Interviewer: What stands out at this site?

Designer: A phenylalanine on a helix of the target, a YkuS family protein from an unclassified Ammoniphilus. Every structure and binding outcome here is a model's prediction, not a measurement.

Interviewer: The target sequence is: MPTIAIEQSLREVEKYLRSNGMNVVGIGTNAASDADAFVISGMDQNVMGFAEAATGSPVINAEGKTPEQILRQINHAIPHH

The starting antibody Fv is: VH: EVKLDETGGGLVQPGRPMKLSCVASGFTFEFHTMNWVRQSPEKGLEWVAQIKPKIRNYETYYSDSVKGRFTISRDDSKSSVYLQMNNLRAEDMGIYYCTSLIKNNYYWGQGTLVTVSA VL: DVVMTQTPLSLPVSLGDQASISCRSSQSLVYENGVILLHWYLQKPGQSPKLLIYKASNRLSGVPDRFSGSGSGTDFTLKISRVEAEDLGVYFCSQRLDYPTTFGGGTKLEIK

The predicted pose of the binder on its target:
Amino acid sequence: MPTIAIEQSLREVEKYLRSNGMNVVGIGTNAASDADAFVISGMDQNVMGFAEAATGSPVINAEGKTPEQILRQINHAIPHH
Amino acid sequence: EVKLDETGGGLVQPGRPMKLSCVASGFTFEFHTMNWVRQSPEKGLEWVAQIKPKIRNYETYYSDSVKGRFTISRDDSKSSVYLQMNNLRAEDMGIYYCTSLIKNNYYWGQGTLVTVSA
Amino acid sequence: DVVMTQTPLSLPVSLGDQASISCRSSQSLVYENGVILLHWYLQKPGQSPKLLIYKASNRLSGVPDRFSGSGSGTDFTLKISRVEAEDLGVYFCSQRLDYPTTFGGGTKLEIK
Repeated sequence: MPTIAIEQSLREVEKYLRSNGMNVVGIGTNAASDADAFVISGMDQNVMGFAEAATGSPVINAEGKTPEQILRQINHAIPHH
Repeated sequence: EVKLDETGGGLVQPGRPMKLSCVASGFTFEFHTMNWVRQSPEKGLEWVAQIKPKIRNYETYYSDSVKGRFTISRDDSKSSVYLQMNNLRAEDMGIYYCTSLIKNNYYWGQGTLVTVSA
Repeated sequence: DVVMTQTPLSLPVSLGDQASISCRSSQSLVYENGVILLHWYLQKPGQSPKLLIYKASNRLSGVPDRFSGSGSGTDFTLKISRVEAEDLGVYFCSQRLDYPTTFGGGTKLEIK
């Protein structure tokens, strides 16, 4: 079950990802350091820096995308889950 | 499985150029920062350059020792990263590794040897 | 730049001994949420470095439990509880907290 670190403001995306079998954690939590991917609603440099330094996991920008589009990007970014 | 395969090393005279390549497989290359790290007996392990993924606008960073002489680039369609090395010096000699952090593991290729000799 | 200092430079041991390698950084490696961006690698002869321990204390999958990492702030230790022949090589610590990434000078683990 993939772990996705998500911005707290993305409530509908969070709900959708959980209903599709993903473990969702908040950005800024300890569990985010082990996330398989990050989903953000912009280009927050601090979040992207953390993802790169601490995890090396893909970052996906949610802006302008439906929850379904974001799920497809997650599945593309994490090819085997 | 993740694989990183460096090529392009060899013997070069001081002041001359050389281009290194690294072909990646086994992960979603386009989402990851790629690095070059070199190793010499005199200086040990030294980070050389990095190039960010597309979401970070492919931004590049260089160690001070190579800034202005080396250029890192990538081609996501070929899952490849490159290092153009110009005006090579004796202190640039060493084994060059292509590296990437991929979900808490730092992967290294096998390295390609760069020898700088008059 | 963050300076990484390893001691000892050479560590002769007998098989079955405990080994302890020290790494000190010139500034704290504790990042946001308490994440420690200190990593340990083993480079066996003729090979590239391979990650053993990430974020100070986490063993990479497949690394035997005789390896343990500890420390926080600026002082870090890698311990091997019972050295085996496959453990021989050069150990490096590294930091990724601050740009540029820097490495310790290495500790050669070798047979007495």

Numbering runs sequentially along each chain, and each round modifies the best design so far, the reference. We begin with light-chain asparagine 33 to aspartate, where the asparagine grazes target Gly28, Thr29 and Asn30. Any predicted binding benefit?

Designer: No benefit, no harm, so the reference stays. Aspartate skims the same loop and Phe50, apparently finding no partner for its charge.

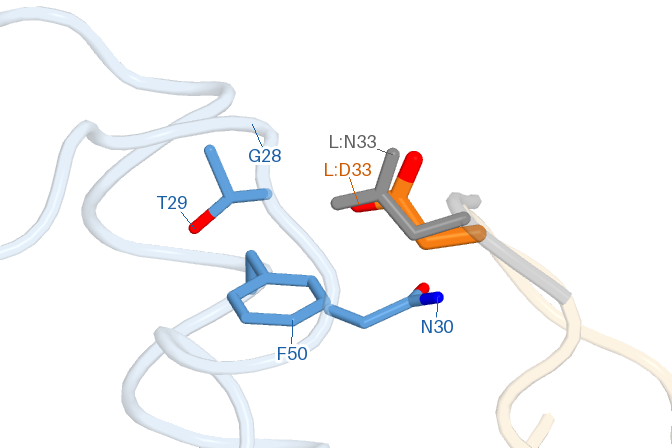
Light-chain asparagine 33 to aspartate near target Gly28, Thr29, Asn30 and Phe50, with the old side chain gray, the new orange and the target blue. These views use one predicted model apiece and draw its polar contacts as dashes; a bond that most other predictions lack is treated as absent in the text.

Interviewer: Heavy-chain His32 hydrogen-bonds to the target's Gly56 backbone. Does histidine 32 to phenylalanine diminish predicted binding?

Designer: No, it enhances it, and becomes the reference. The ring rests against target Pro58, while heavy-chain Thr28 shifts from target Ala77 to His76. Covering the nonpolar proline probably outweighs the lost bond.

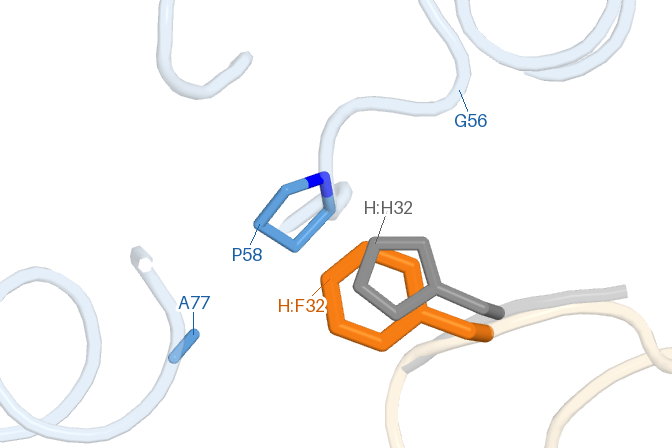
Heavy-chain histidine 32 to phenylalanine, with target Gly56, Pro58 and Ala77.

Interviewer: Light-chain Arg96 brushes target Glu52 and Ala53. How does arginine 96 to glutamate affect the computed favourability of binding?

Designer: It is essentially unaffected, and the reference stands. Glutamate makes no lasting contact, and arginine seems to have had little to lose.

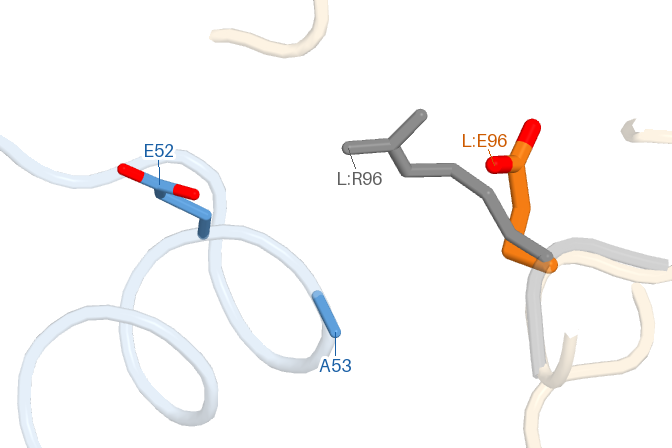
Light-chain arginine 96 to glutamate, with target Glu52 and Ala53.

Interviewer: Heavy-chain Thr33 lies just within reach of target Glu52. Any predicted benefit from threonine 33 to lysine?

Designer: None. It's a large liability. Lysine forms no salt bridge and still only grazes Glu52. The contacts don't explain so large a drop.

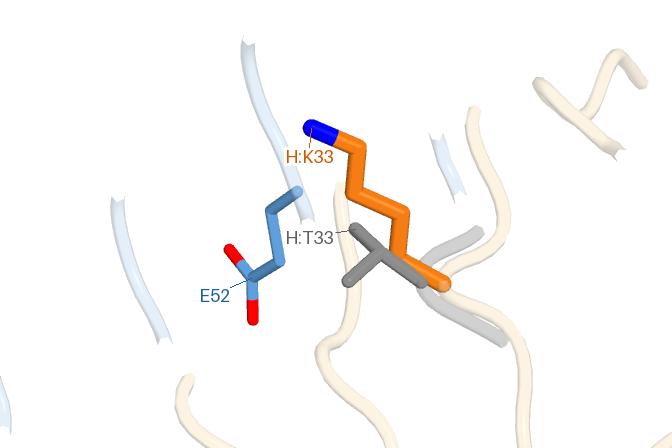
Heavy-chain threonine 33 to lysine, with target Glu52.

Interviewer: Heavy-chain Ile55 sits against target Met43, Met48 and Val59. Is modelled binding diminished by isoleucine 55 to valine?

Designer: Yes, diminished. Valine loses Met43 and scarcely reaches the others. This hydrophobic patch seems to need the longer side chain.

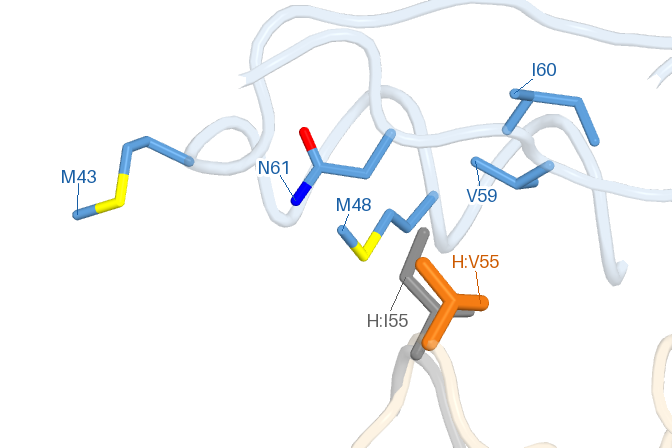
Heavy-chain isoleucine 55 to valine, with target Met43, Met48 and Val59.

Interviewer: Heavy-chain Phe31 contacts target Pro58, His76 and Ala77, and heavy-chain Lys52 salt-bridges to target Glu52. How does predicted favourability respond to phenylalanine 31 to histidine plus lysine 52 to tyrosine?

Designer: It falls steeply. The model cannot place the antibody reliably, so there are no contacts to interpret, and neither change can be blamed alone.

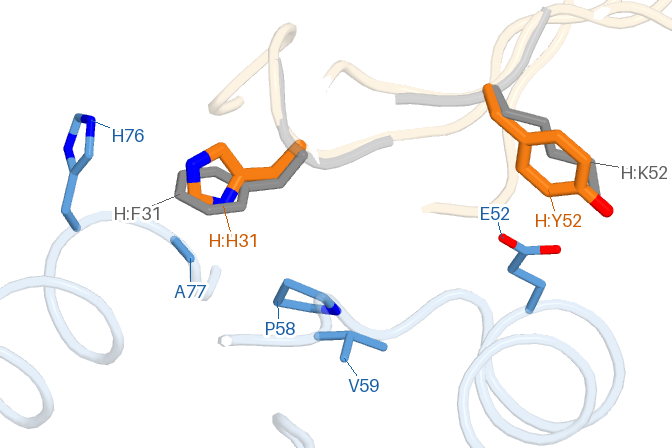
Heavy-chain phenylalanine 31 to histidine and lysine 52 to tyrosine, overlaid on the reference pose, with target Glu52, Pro58, His76 and Ala77.

Interviewer: Back to light-chain Arg96, at the fringe of target Glu52 and Ala53. Any benefit from arginine 96 to asparagine?

Designer: Yes, a predicted benefit, and we carry it forward. Asparagine hydrogen-bonds to the Ala53 backbone, and heavy-chain Lys103 regains a backbone bond to target Gly56. That also happens with glutamate, so the amide's own bond is the likelier cause.

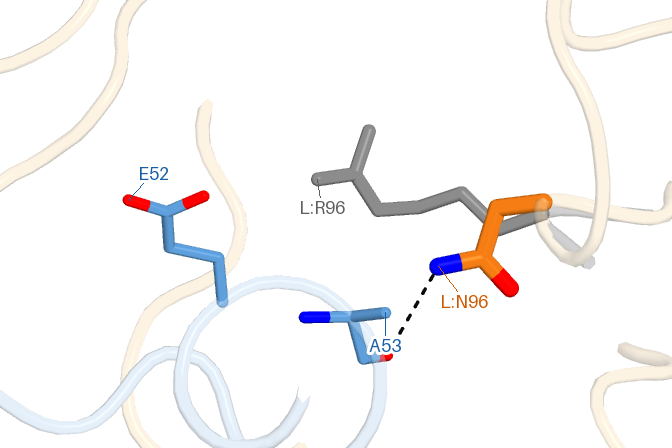
Light-chain arginine 96 to asparagine, with target Glu52 and Ala53.

Interviewer: Heavy-chain Lys52 pairs with target Glu52. Is predicted binding diminished by lysine 52 to asparagine?

Designer: Yes, greatly. Asparagine holds no steady contact, and heavy-chain Arg56 loses its hydrogen bond to target Gln45. A short, neutral side chain presumably cannot replace the salt bridge.

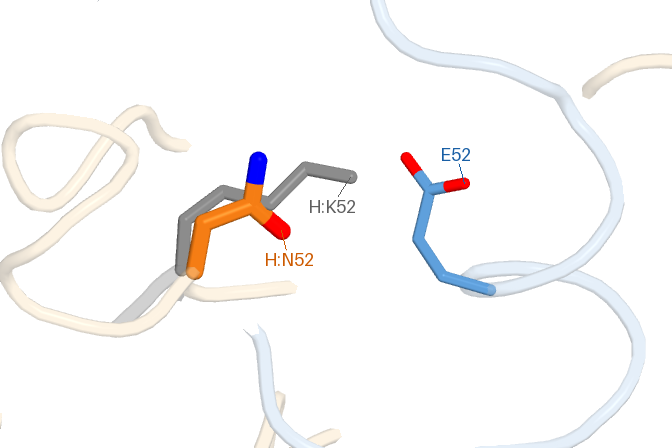
Heavy-chain lysine 52 to asparagine, with target Glu52.

Interviewer: And heavy-chain lysine 52 to aspartate, at that same salt bridge? What happens to computed favourability?

Designer: It goes far down. Aspartate also fails to engage, and puts negative charge near target Glu52. Since neutral asparagine fares badly too, losing lysine's charge and reach is probably the main cost.

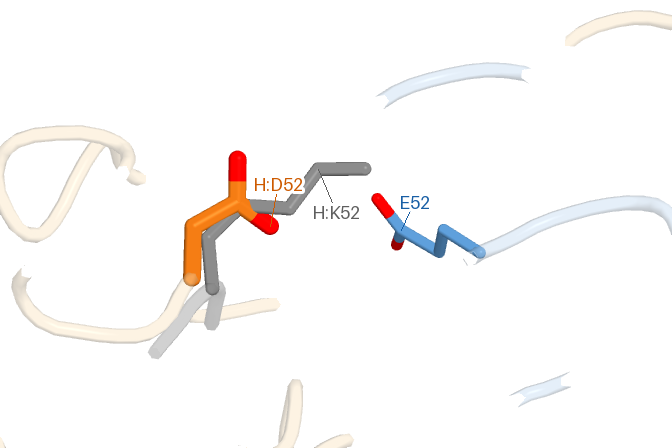
Heavy-chain lysine 52 to aspartate, with target Glu52.

Interviewer: Heavy-chain Leu101 lies against target Thr55 and Gly56, while light-chain Asn33 skims target Gly28, Thr29, Asn30 and Phe50. Any benefit from leucine 101 to methionine with asparagine 33 to leucine?

Designer: Yes, a predicted gain, giving a new reference. Methionine keeps the same partners, and the new leucine settles against target Gly28 and Phe50. Added nonpolar contact may help, but the credit cannot be divided between the changes.

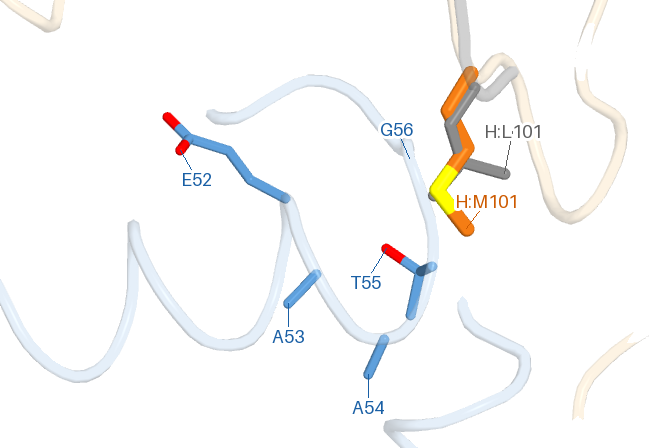
Heavy-chain leucine 101 to methionine, with target Ala53, Ala54, Thr55 and Gly56.

Interviewer: Light-chain Tyr31 leans on target Phe50 and Ala53. Does tyrosine 31 to asparagine diminish modelled binding?

Designer: Yes, severely. Asparagine hardly reaches Phe50, and light-chain Glu32 loses contact with it too. The broad ring appears to hold this loop against the helix.

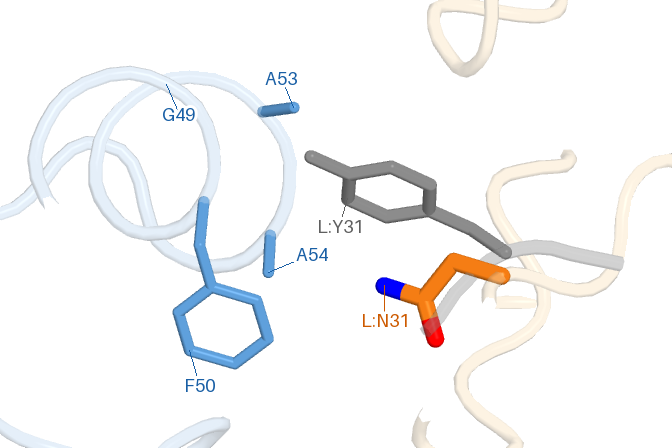
Light-chain tyrosine 31 to asparagine, with target Phe50 and Ala53.

Interviewer: Heavy-chain Phe32 now covers target Pro58 and Pro79, and heavy-chain Thr33 grazes target Glu52. How do phenylalanine 32 to serine and threonine 33 to lysine together affect predicted favourability?

Designer: It goes down. Serine leaves both prolines, and lysine again forms no salt bridge. Lysine is harmful alone in an earlier round, so serine's share is unclear.

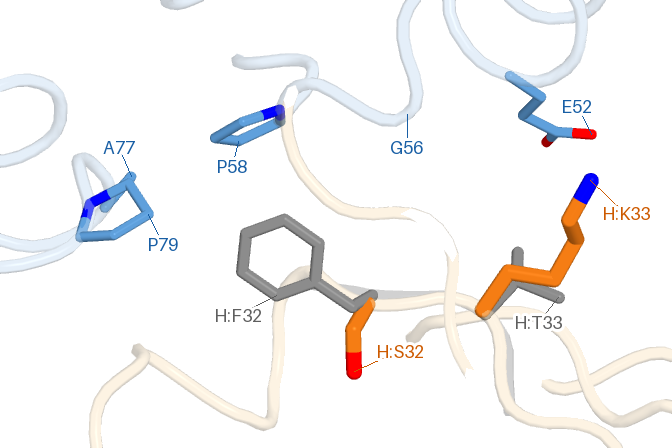
Heavy-chain phenylalanine 32 to serine and threonine 33 to lysine, with target Glu52, Pro58 and Pro79.

Interviewer: Light-chain Tyr31 again, against target Phe50 and Ala53. Any predicted benefit from tyrosine 31 to threonine?

Designer: None. It's a major liability. Threonine has no lasting contact, and gains elsewhere, including a salt bridge from light-chain Lys55 to target Asp34, don't compensate. As with asparagine, a small polar group seems a poor substitute for the ring.

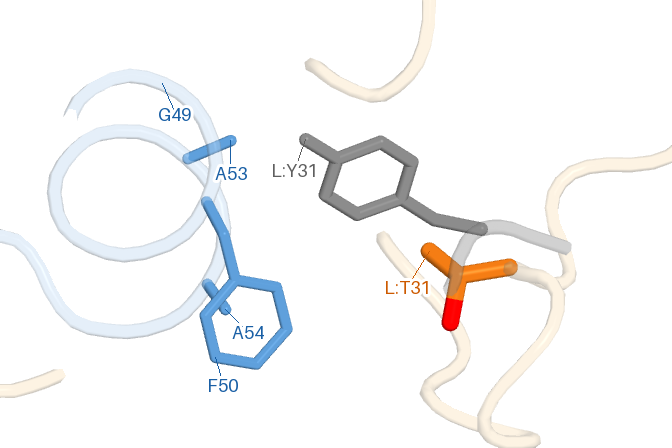
Light-chain tyrosine 31 to threonine, with target Phe50 and Ala53.

Interviewer: Heavy-chain Phe31 nestles among target Pro58, His76 and Ala77. Is computed binding diminished by phenylalanine 31 to alanine?

Designer: Yes, diminished. Alanine loses His76 and only brushes the others, suggesting that bulk is needed to bridge them.

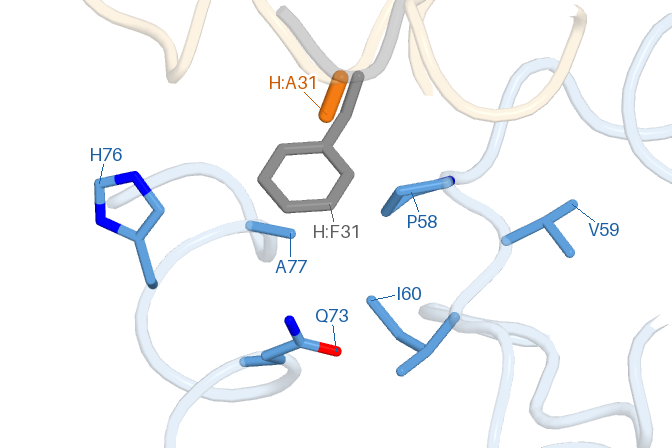
Heavy-chain phenylalanine 31 to alanine, with target Pro58, His76 and Ala77.

Interviewer: Light-chain Asn96 bonds to the target's Ala53 backbone. How does reversing it, asparagine 96 to arginine, affect predicted favourability?

Designer: It hardly moves, so asparagine stays. The bond disappears, but heavy-chain Thr33 gains one to target Glu52, perhaps compensating. Asparagine's advantage seems to depend on its surroundings.

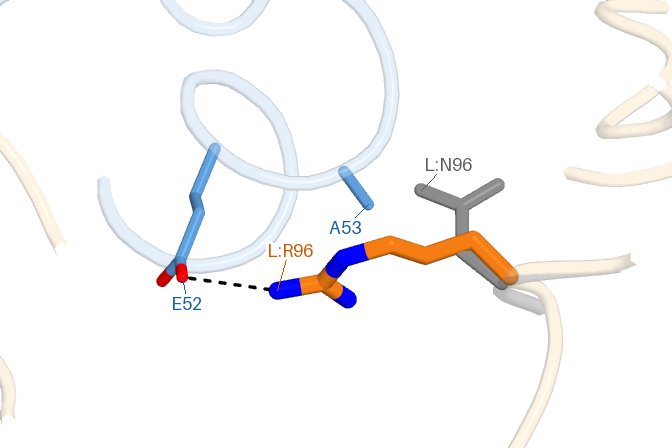
Light-chain asparagine 96 to arginine, with target Glu52 and Ala53.

Interviewer: Heavy-chain Arg56 lies along target Met48 and salt-bridges to target Glu52. Any predicted benefit from arginine 56 to leucine?

Designer: None. It's a liability. Leucine keeps Met48 but gives up Glu52, so nonpolar contact alone appears insufficient.

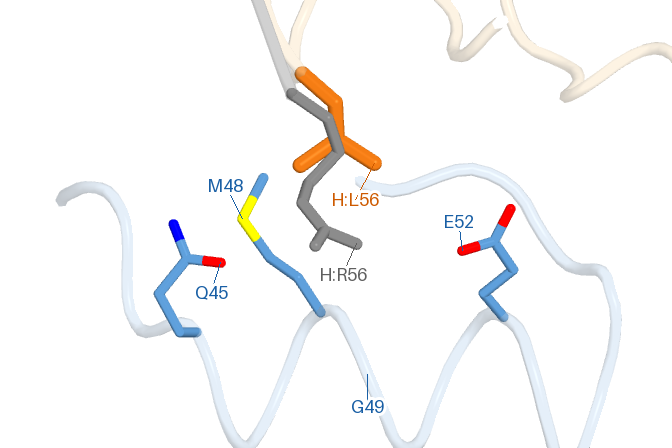
Heavy-chain arginine 56 to leucine, with target Met48 and Glu52.

Interviewer: Which design is best overall?

Designer: The one with heavy-chain Phe32 and Met101 and light-chain Leu33 and Asn96. It is predicted to bind far better than the start, with a confidently modelled interface. Its sequence is: VH: EVKLDETGGGLVQPGRPMKLSCVASGFTFEFFTMNWVRQSPEKGLEWVAQIKPKIRNYETYYSDSVKGRFTISRDDSKSSVYLQMNNLRAEDMGIYYCTSMIKNNYYWGQGTLVTVSA VL: DVVMTQTPLSLPVSLGDQASISCRSSQSLVYELGVILLHWYLQKPGQSPKLLIYKASNRLSGVPDRFSGSGSGTDFTLKISRVEAEDLGVYFCSQNLDYPTTFGGGTKLEIK

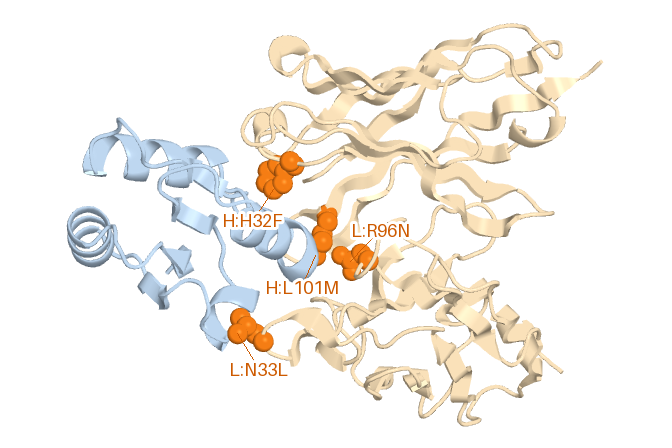
The final complex, with the target pale blue, the antibody pale orange and the changed side chains as orange spheres.

Interviewer: What does this target want from a binder?

Designer: The predictions favour long, positive side chains at heavy-chain positions 52 and 56, paired with target Glu52. They favour aromatic rings at light-chain 31, against target Phe50, and at heavy-chain 31 and 32, around target Pro58. Heavy-chain 55 does better with isoleucine than valine on the target's Met43, Met48 and Val59 patch.

Heavy-chain Met101 and light-chain Leu33 are supported only as a pair, while light-chain 96 is tolerant, with asparagine sometimes ahead. Heavy-chain Lys103 and Asn104 supply backbone bonds to target Thr55, though neither is varied.

The predictions argue against shrinking the rings or the isoleucine, removing either charge that pairs with target Glu52, or adding lysine at heavy-chain 33 merely because that glutamate is nearby.